# Reading a minibinder's interface with a Bacillales carboxylesterase

The binder covers a stretch of a Bacillales carboxylesterase made of helix faces, nearby loops and the enzyme's N-terminus. Hydrophobic side chains lie there alongside patches of charge, and a helical minibinder of 66 residues rests across both. Nothing here has been tested in the lab: all structures and effects on binding are model predictions.

Target sequence: MKLVPPQSFTYRGGARAALLLHGYTGNTLHVRKLGRFLNDRGYTCHGPLYKGHGSTPEELLHTKPSEWWKSAVDGYEYLEQEGYEEIAVVGVSLGGVFSLRLGTLFPAKAIVSMCAPIREKDNEDILRRVLEYARWFKSIEGKEEPQIEQELTQLAEEPLHSLDQLRKLIASTASQVKRISAPTMIMQGELDEELYLESARIIYEDLTMPLKELKWYDQSGHILTMDKQHDLVFEDVYRFLEDLEWDAASSSGE

Starting binder: MLSDDEAREIFAELLALYKGGNYEGIRKMLKKSPKKLIEALIYAQKVNFDPDDVSEIIAFVQYLYQ

Predicted starting complex, target first:
Amino acid sequence: MKLVPPQSFTYRGGARAALLLHGYTGNTLHVRKLGRFLNDRGYTCHGPLYKGHGSTPEELLHTKPSEWWKSAVDGYEYLEQEGYEEIAVVGVSLGGVFSLRLGTLFPAKAIVSMCAPIREKDNEDILRRVLEYARWFKSIEGKEEPQIEQELTQLAEEPLHSLDQLRKLIASTASQVKRISAPTMIMQGELDEELYLESARIIYEDLTMPLKELKWYDQSGHILTMDKQHDLVFEDVYRFLEDLEWDAASSSGE
Amino acid sequence: MLSDDEAREIFAELLALYKGGNYEGIRKMLKKSPKKLIEALIYAQKVNFDPDDVSEIIAFVQYLYQ
């Protein structure tokens, strides 16, 4: 049996653009429903797939956070090259971190960060998450339990240098949040781990741009765009973006 | 091991729950029979279900599984 790999997507609409960024060990399906929702409402949406994501756990481990970051930057620059002058950036988990980081480097129209950490757990916790992803992936491939256990043991012996780079990238981004000049909304599921709840509060307080919001979702966990309240999350993103002063007309007539 | 008919029925139920927004029904299916649910997902990738639906459901169940 062969899994159908997820792909980058572009949903073309009007002149208002949204870059949609997925999380670590995930793929563009984290943001595809949001992309369809915004596109139905006139936005052009682009969701890049990060290098090494959406395929085997081995491919993921052979890539670096800098390459995942490059994929996000390439997505922003792709929209610029296609002629979109005003680009909102919306991301979940690691994609939330990348959205904030783009906000420190590019003149984004707006930033929406969902469930982004200001620091990562230690390498043992990160490895455990990778092994959980690997177990899921190999199970869906139809591998038997003894083969899965053997392959997980081999994966657990891989060097952890890319995981140290991930922690540094997250911490670096958190230290630069004050430089974001774009309107920013922070969104957080309350059923998430305390690390992320604390992170949302700190990120919000550290924003110096006065047009900033903090929204809580009391029945949702870590991936807001796929959880129980995703319709409310989508509506809140849409309202936040529509309240901004865009030079470009909405979907009609350009 | 599920038969093809059993796997098809399980995935069809999963698809109906997903399309209807009954996420608690999906959580119950996963909790009750995680192995059967995974087998149904493997089967769904082989047959003529809409690949976008299959992909979305696999990603959703992955999120619940973790």

At the outset, the binder's third helix meets target Trp136, Ile140 and the N-terminus. Its fourth helix reaches target Leu29, Arg32, Arg36, Trp136 and the loop from His222 to Asp227, while its second touches target Lys33, Asp227 and His230. Each design below adds substitutions to the incumbent, the best binder so far, and is compared with it.

## 1. D52E and A59T

Compared with the incumbent, the binder carrying D52E and A59T shows essentially no change in predicted affinity. Binder Asp52 forms salt bridges with target Arg32 and Arg36, whereas the longer Glu only grazes Arg32. Binder Thr59 keeps alanine's contact with target Leu29, reaches Met226 and hydrogen-bonds to Asn27. Gains and losses may cancel, and the starting binder remains the incumbent.

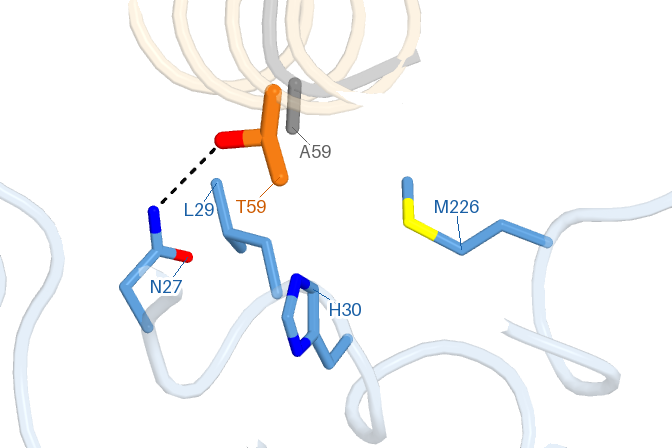
A59T beside target Asn27, Leu29, His30 and Met226, with the old side chain gray, the new one orange and target residues blue. These views use one predicted model apiece and draw its polar contacts as dashes; the text goes by what most predictions agree on, which may be fewer bonds.

## 2. Y23R and I58L

The Y23R, I58L variant is predicted to be about as good a binder as the incumbent. Binder Tyr23 hydrogen-bonds to target Lys33 and rests against Asp227 and His230. Arg instead hydrogen-bonds to target His230 and the Met226 backbone, but brings its positive charge close to Lys33, which may offset those bonds. Binder Ile58 only brushes target Trp136, while Leu leans on Ile140. Neither substitution is kept.

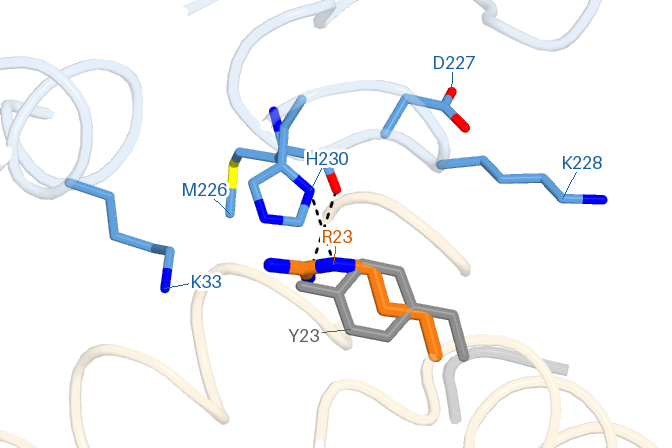
Y23R among target Lys33, Met226, Asp227, Lys228 and His230.

## 3. L41P and Q62F

The L41P, Q62F variant is expected to bind far worse and is dropped. Binder Leu41 lies against target Trp136 and Ile140, but Pro makes no lasting contact. Binder Phe62 gives up glutamine's hydrogen bond to Trp136 and nestles against target Tyr133 and Trp136. Proline is a plausible culprit, since it removes hydrophobic cover and cannot donate a helical backbone hydrogen bond, although the pairing leaves this unproven.

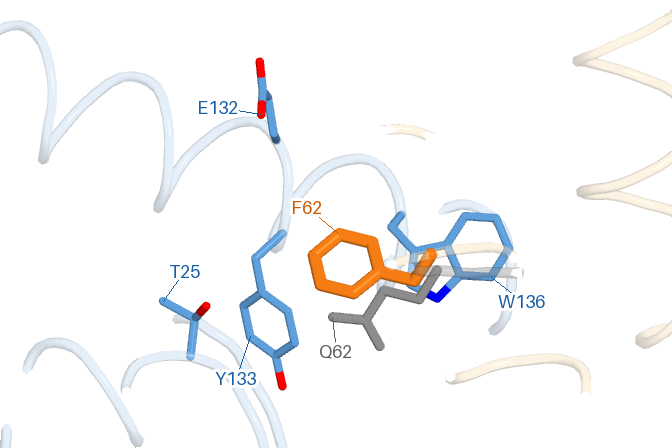
Q62F with target Thr25, Glu132, Tyr133 and Trp136.

## 4. I58M and F60I

With I58M and F60I, predicted affinity holds steady. The flexible binder Met58 reaches target Leu3 and Ile140, well beyond isoleucine's light touch on Trp136. Meanwhile, binder Ile60 nearly loses the contact that Phe makes with target Met226. Hydrophobic contact seems to move from one place to another without net benefit, and the incumbent stays.

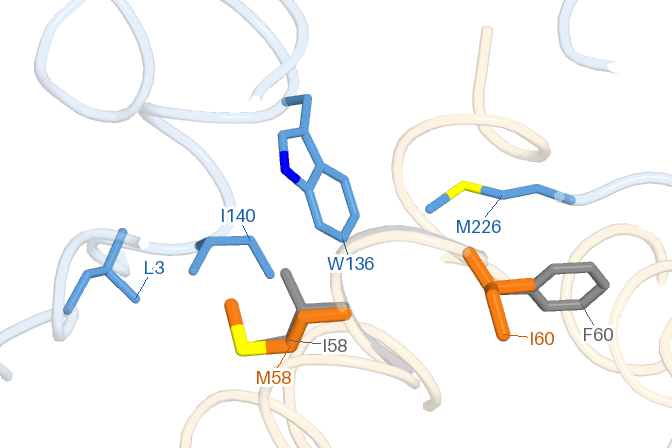
I58M and F60I with target Leu3, Trp136, Ile140 and Met226.

## 5. I42L and E56T

Relative to the incumbent, the binder with I42L and E56T shows a predicted loss of affinity and is set aside. Binder Leu42 touches target Ile140 and Gly142, just as Ile does. The more visible change is at binder position 56, where short, neutral Thr gives up glutamate's salt bridges to target Arg32 and Arg36. Lost charge pairing is a reasonable explanation, but leucine's different shape may also contribute.

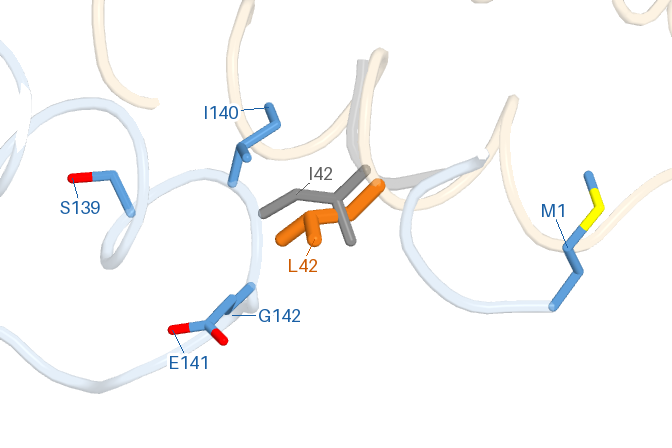
I42L near target Met1, Ser139, Ile140, Glu141 and Gly142.

## 6. L41V and I58Y

The L41V, I58Y variant is modelled as a much worse binder than the incumbent, which stays. The shorter binder Val41 still touches target Ile140 but no longer reaches Trp136. Binder Tyr58 spreads over target Leu3, Trp136 and Ile140, while binder Gln62 loses its hydrogen bond to Trp136. Broader contact need not mean a better fit: the ring may crowd this patch, or fail to replace what leucine supplies.

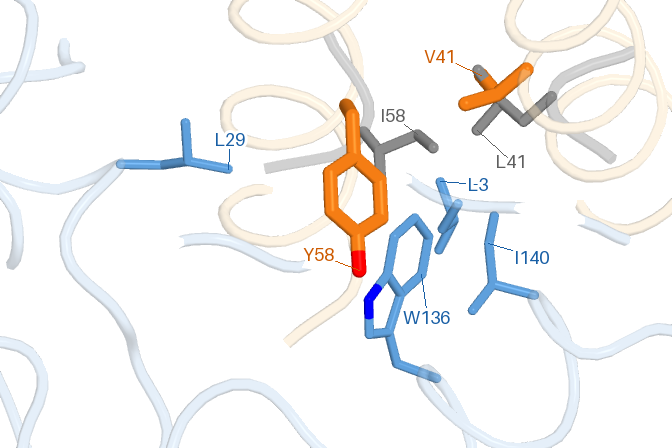
I58Y and L41V with target Leu3, Leu29, Trp136 and Ile140.

## 7. I42A and F60P

The I42A, F60P variant is predicted to bind far worse and is discarded. The model cannot place it reliably on the target, so its contacts cannot be interpreted. In the incumbent, binder Ile42 covers target Ile140 and Gly142, and binder Phe60 meets target Met226. Alanine removes much of that hydrophobic bulk, and proline may distort the fourth helix.

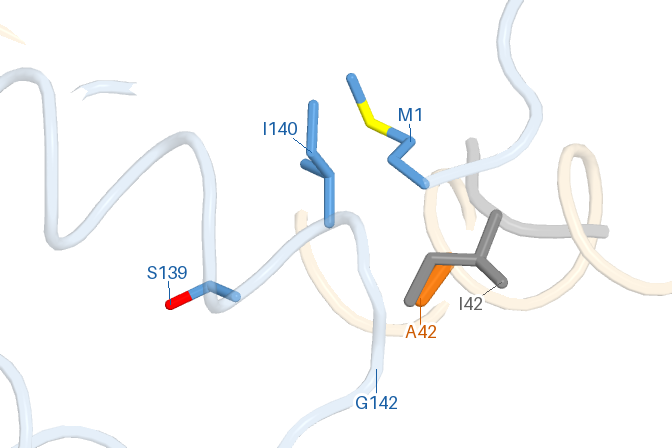
I42A with target Met1, Ser139, Ile140 and Gly142.

## 8. Y18E and L41F

For the Y18E, L41F variant, computed affinity declines steeply, and the incumbent stays. Again, no trustworthy binding arrangement emerges. Binder Tyr18 has only slight contact with target Lys33 beforehand, whereas binder Leu41 sits on target Trp136 and Ile140. Pro, Val and now Phe at position 41 all accompany large predicted losses, suggesting that leucine's size and shape matter, though each comes with another substitution.

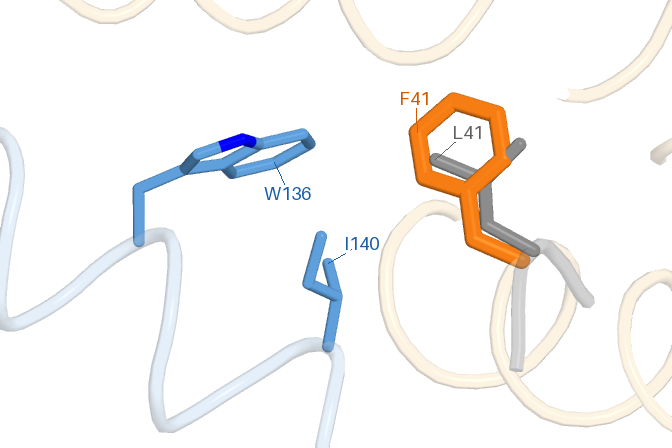
L41F beside target Trp136 and Ile140.

## 9. D52E and Y65S

Set against the incumbent, the binder carrying D52E and Y65S shows no real change in predicted affinity. This time binder Glu52 retains the salt bridge to target Arg36 and the backbone hydrogen bond with Arg32, though it touches Arg32 without pairing charges. Binder Ser65 loses most of tyrosine's contact with target Trp136. Both changes appear tolerable, but neither is carried forward.

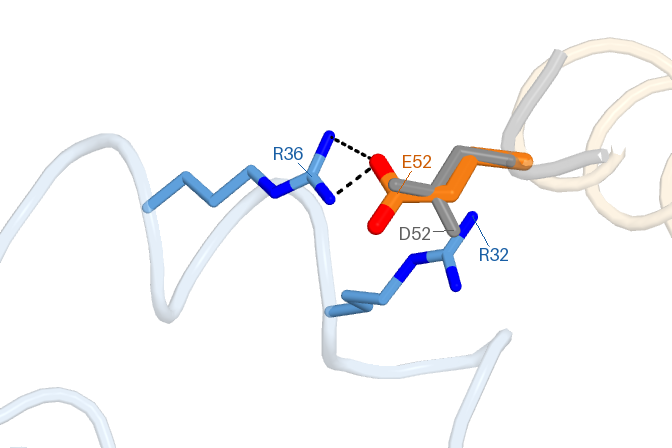
D52E with target Arg32 and Arg36.

## 10. I42V and F60Y

The I42V, F60Y variant is predicted to be a better binder than the incumbent and takes its place. Binder Val42 keeps the contacts with target Ile140 and Gly142, and binder Tyr60 keeps the one with target Met226. Nearby, binder Ile58 now settles against target Ile140. The smaller valine might let the helices seat more closely, but the contacts change little and cannot assign credit to either substitution.

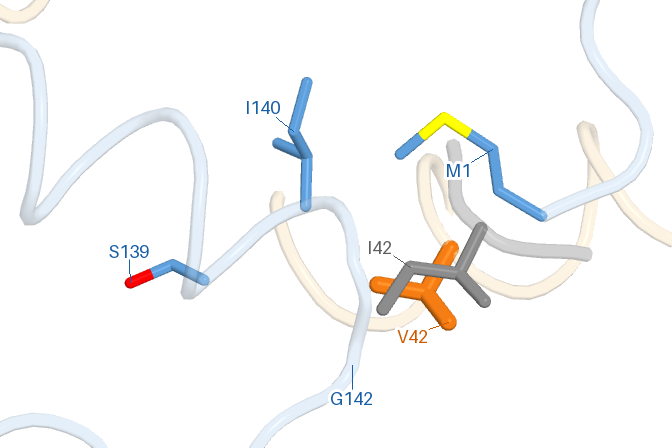
I42V with target Met1, Ser139, Ile140 and Gly142.

## 11. V42L and Y60F

The V42L, Y60F variant is predicted to bind less tightly, so Val42 and Tyr60 stay. Binder Leu42 still meets target Ile140 and Gly142, and the restored binder Phe60 still meets target Met226. Elsewhere, binder Tyr18 loses a hydrogen bond that it makes to target Lys33 in the incumbent. Both designs containing Leu42 are predicted to lose affinity, hinting at a shape mismatch that the contacts do not reveal.

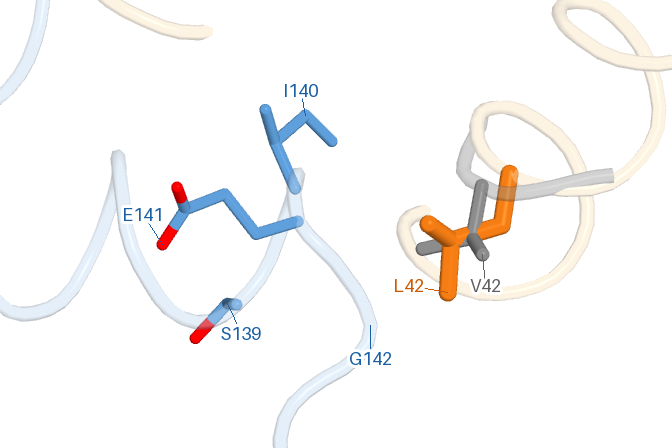
V42L beside target Ser139, Ile140, Glu141 and Gly142.

## 12. I58D and Y60D

With I58D and Y60D, predicted affinity falls sharply, and the pair is rejected. Binder Asp58 trades hydrophobic contact with target Trp136 and Ile140 for a hydrogen bond to Trp136. Binder Asp60 leaves target Met226 for a salt bridge with Lys33. Binder Tyr18 and Gln62 also lose their hydrogen bonds to the target. The new polar contacts probably cannot repay the lost packing and the cost of stripping water from carboxylates.

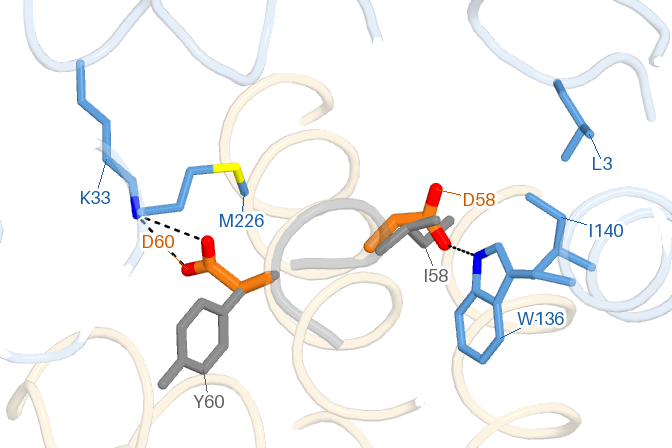
I58D and Y60D with target Leu3, Lys33, Trp136, Ile140 and Met226.

## 13. Y60L and Y65S

Compared with the incumbent, the binder carrying Y60L and Y65S shows about the same predicted affinity and is not adopted. Binder Leu60 preserves contact with target Met226, suggesting that neither the ring nor the hydroxyl is essential there. Binder Ser65 again largely withdraws from target Trp136. The hydrogen bond from binder Tyr18 to target Lys33 disappears here too, so its loss alone is unlikely to explain design 11.

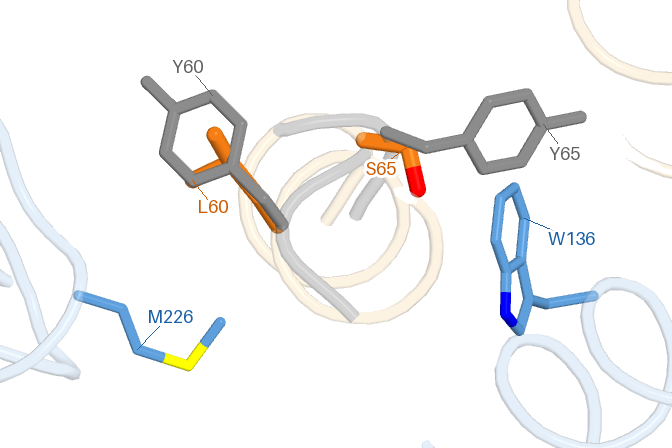
Y65S and Y60L with target Trp136 and Met226.

## 14. E24D and Q62G

The E24D, Q62G variant is modelled as a better binder and becomes the incumbent. Binder Glu24 has no persistent target contact, but the shorter Asp forms a salt bridge with target Lys228. Binder Gly62 gives up glutamine's hydrogen bond and most of its contact with target Trp136. Meanwhile, binder Tyr63 gains contact with target Met226, and binder Gln66 with target Tyr133. The benefit could come from the new charge pair, from glycine making room for a closer approach, or from both.

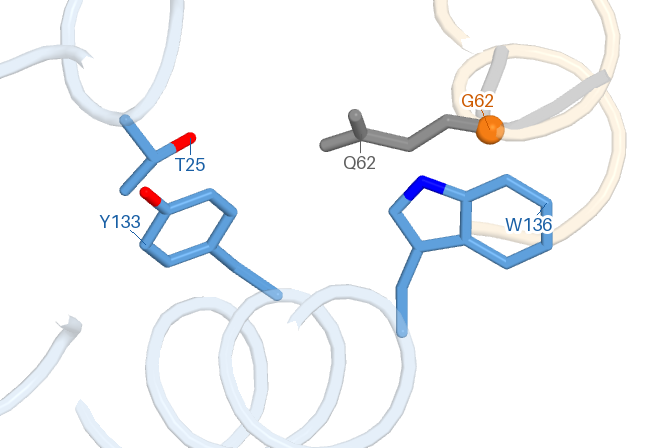
Q62G beside target Thr25, Tyr133 and Trp136.

## 15. L17H and V47A

The L17H, V47A variant is expected to bind about equally well, leaving the incumbent in place. Binder position 17 makes no sustained target contact as Leu or His, and position 47 only skims target Met1 as Val or Ala. Binder Arg27 gains a salt bridge to target Asp227, while binder Ser55 loses a hydrogen bond to target Arg32. Such peripheral substitutions seem to have little leverage.

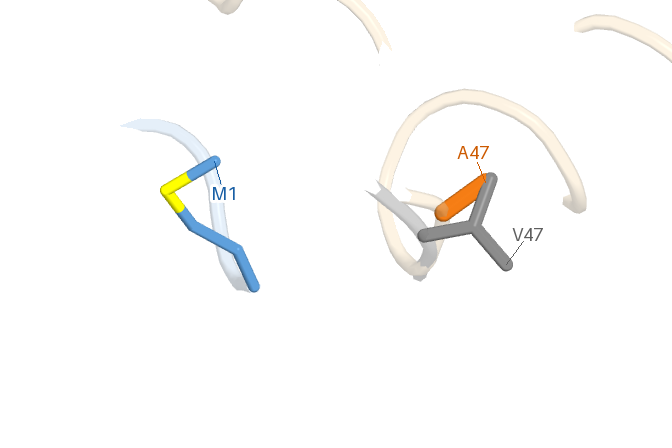
V47A next to target Met1.

## 16. K35N and Y63R

For the K35N, Y63R variant, predicted affinity declines, and neither substitution is kept. Binder position 35 stays clear of the target as Lys or Asn. Binder Tyr63, however, lies against target Ile223, Met226 and Asp227, and hydrogen-bonds to Asp227 and the backbone of His222 and Ile223. Arg retains only the Ile223 contact and forms no salt bridge with Asp227. Losing tyrosine's rigid ring and well-placed hydroxyl is the likelier cause.

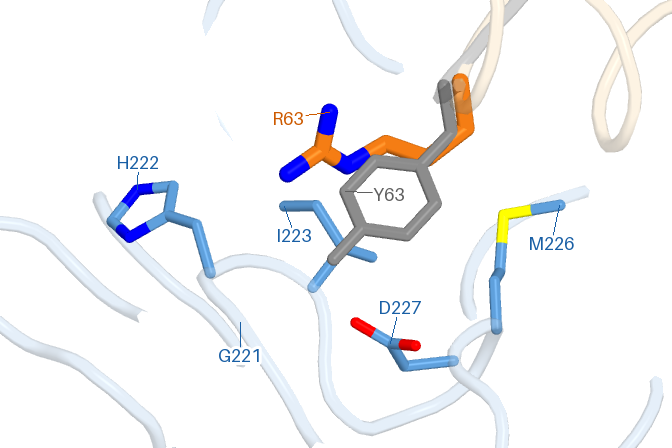
Y63R with target Gly221, His222, Ile223, Met226 and Asp227.

## The resulting binder and what the target wants

The best binder is design 14, which carries E24D, I42V, F60Y and Q62G. It is predicted to bind far better than the starting binder, with a confidently modelled interface.

Final binder: MLSDDEAREIFAELLALYKGGNYDGIRKMLKKSPKKLIEALVYAQKVNFDPDDVSEIIAYVGYLYQ

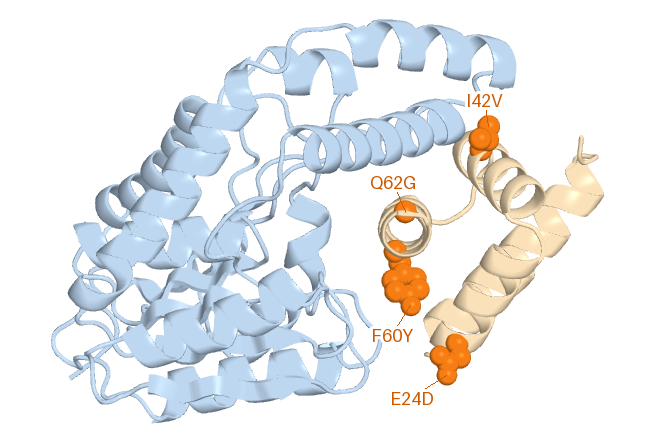
The whole final complex, with the target pale blue, the binder pale orange and side chains that differ from the start as orange spheres.

The predictions favor well-fitted hydrophobic side chains over target Trp136 and Ile140: Leu at binder position 41, Val at 42 and a medium-sized residue such as Ile at 58. Binder position 60 suits Tyr or Leu against target Met226, and Tyr63 supplies both packing and hydrogen bonds to that same loop. Around these contacts, the predictions favor acidic binder residues at 52 and 56, facing target Arg32 and Arg36, and Asp24, facing target Lys228, in combination with Gly62. Binder positions 17, 47 and 65 appear more forgiving.

The predictions disfavor proline within the contacting helices, replacement of binder Leu41 or Tyr63, Leu at 42, and aspartates at 58 and 60 against hydrophobic target surface. Because substitutions come in pairs, these preferences are inferences, best supported where a pattern recurs across designs.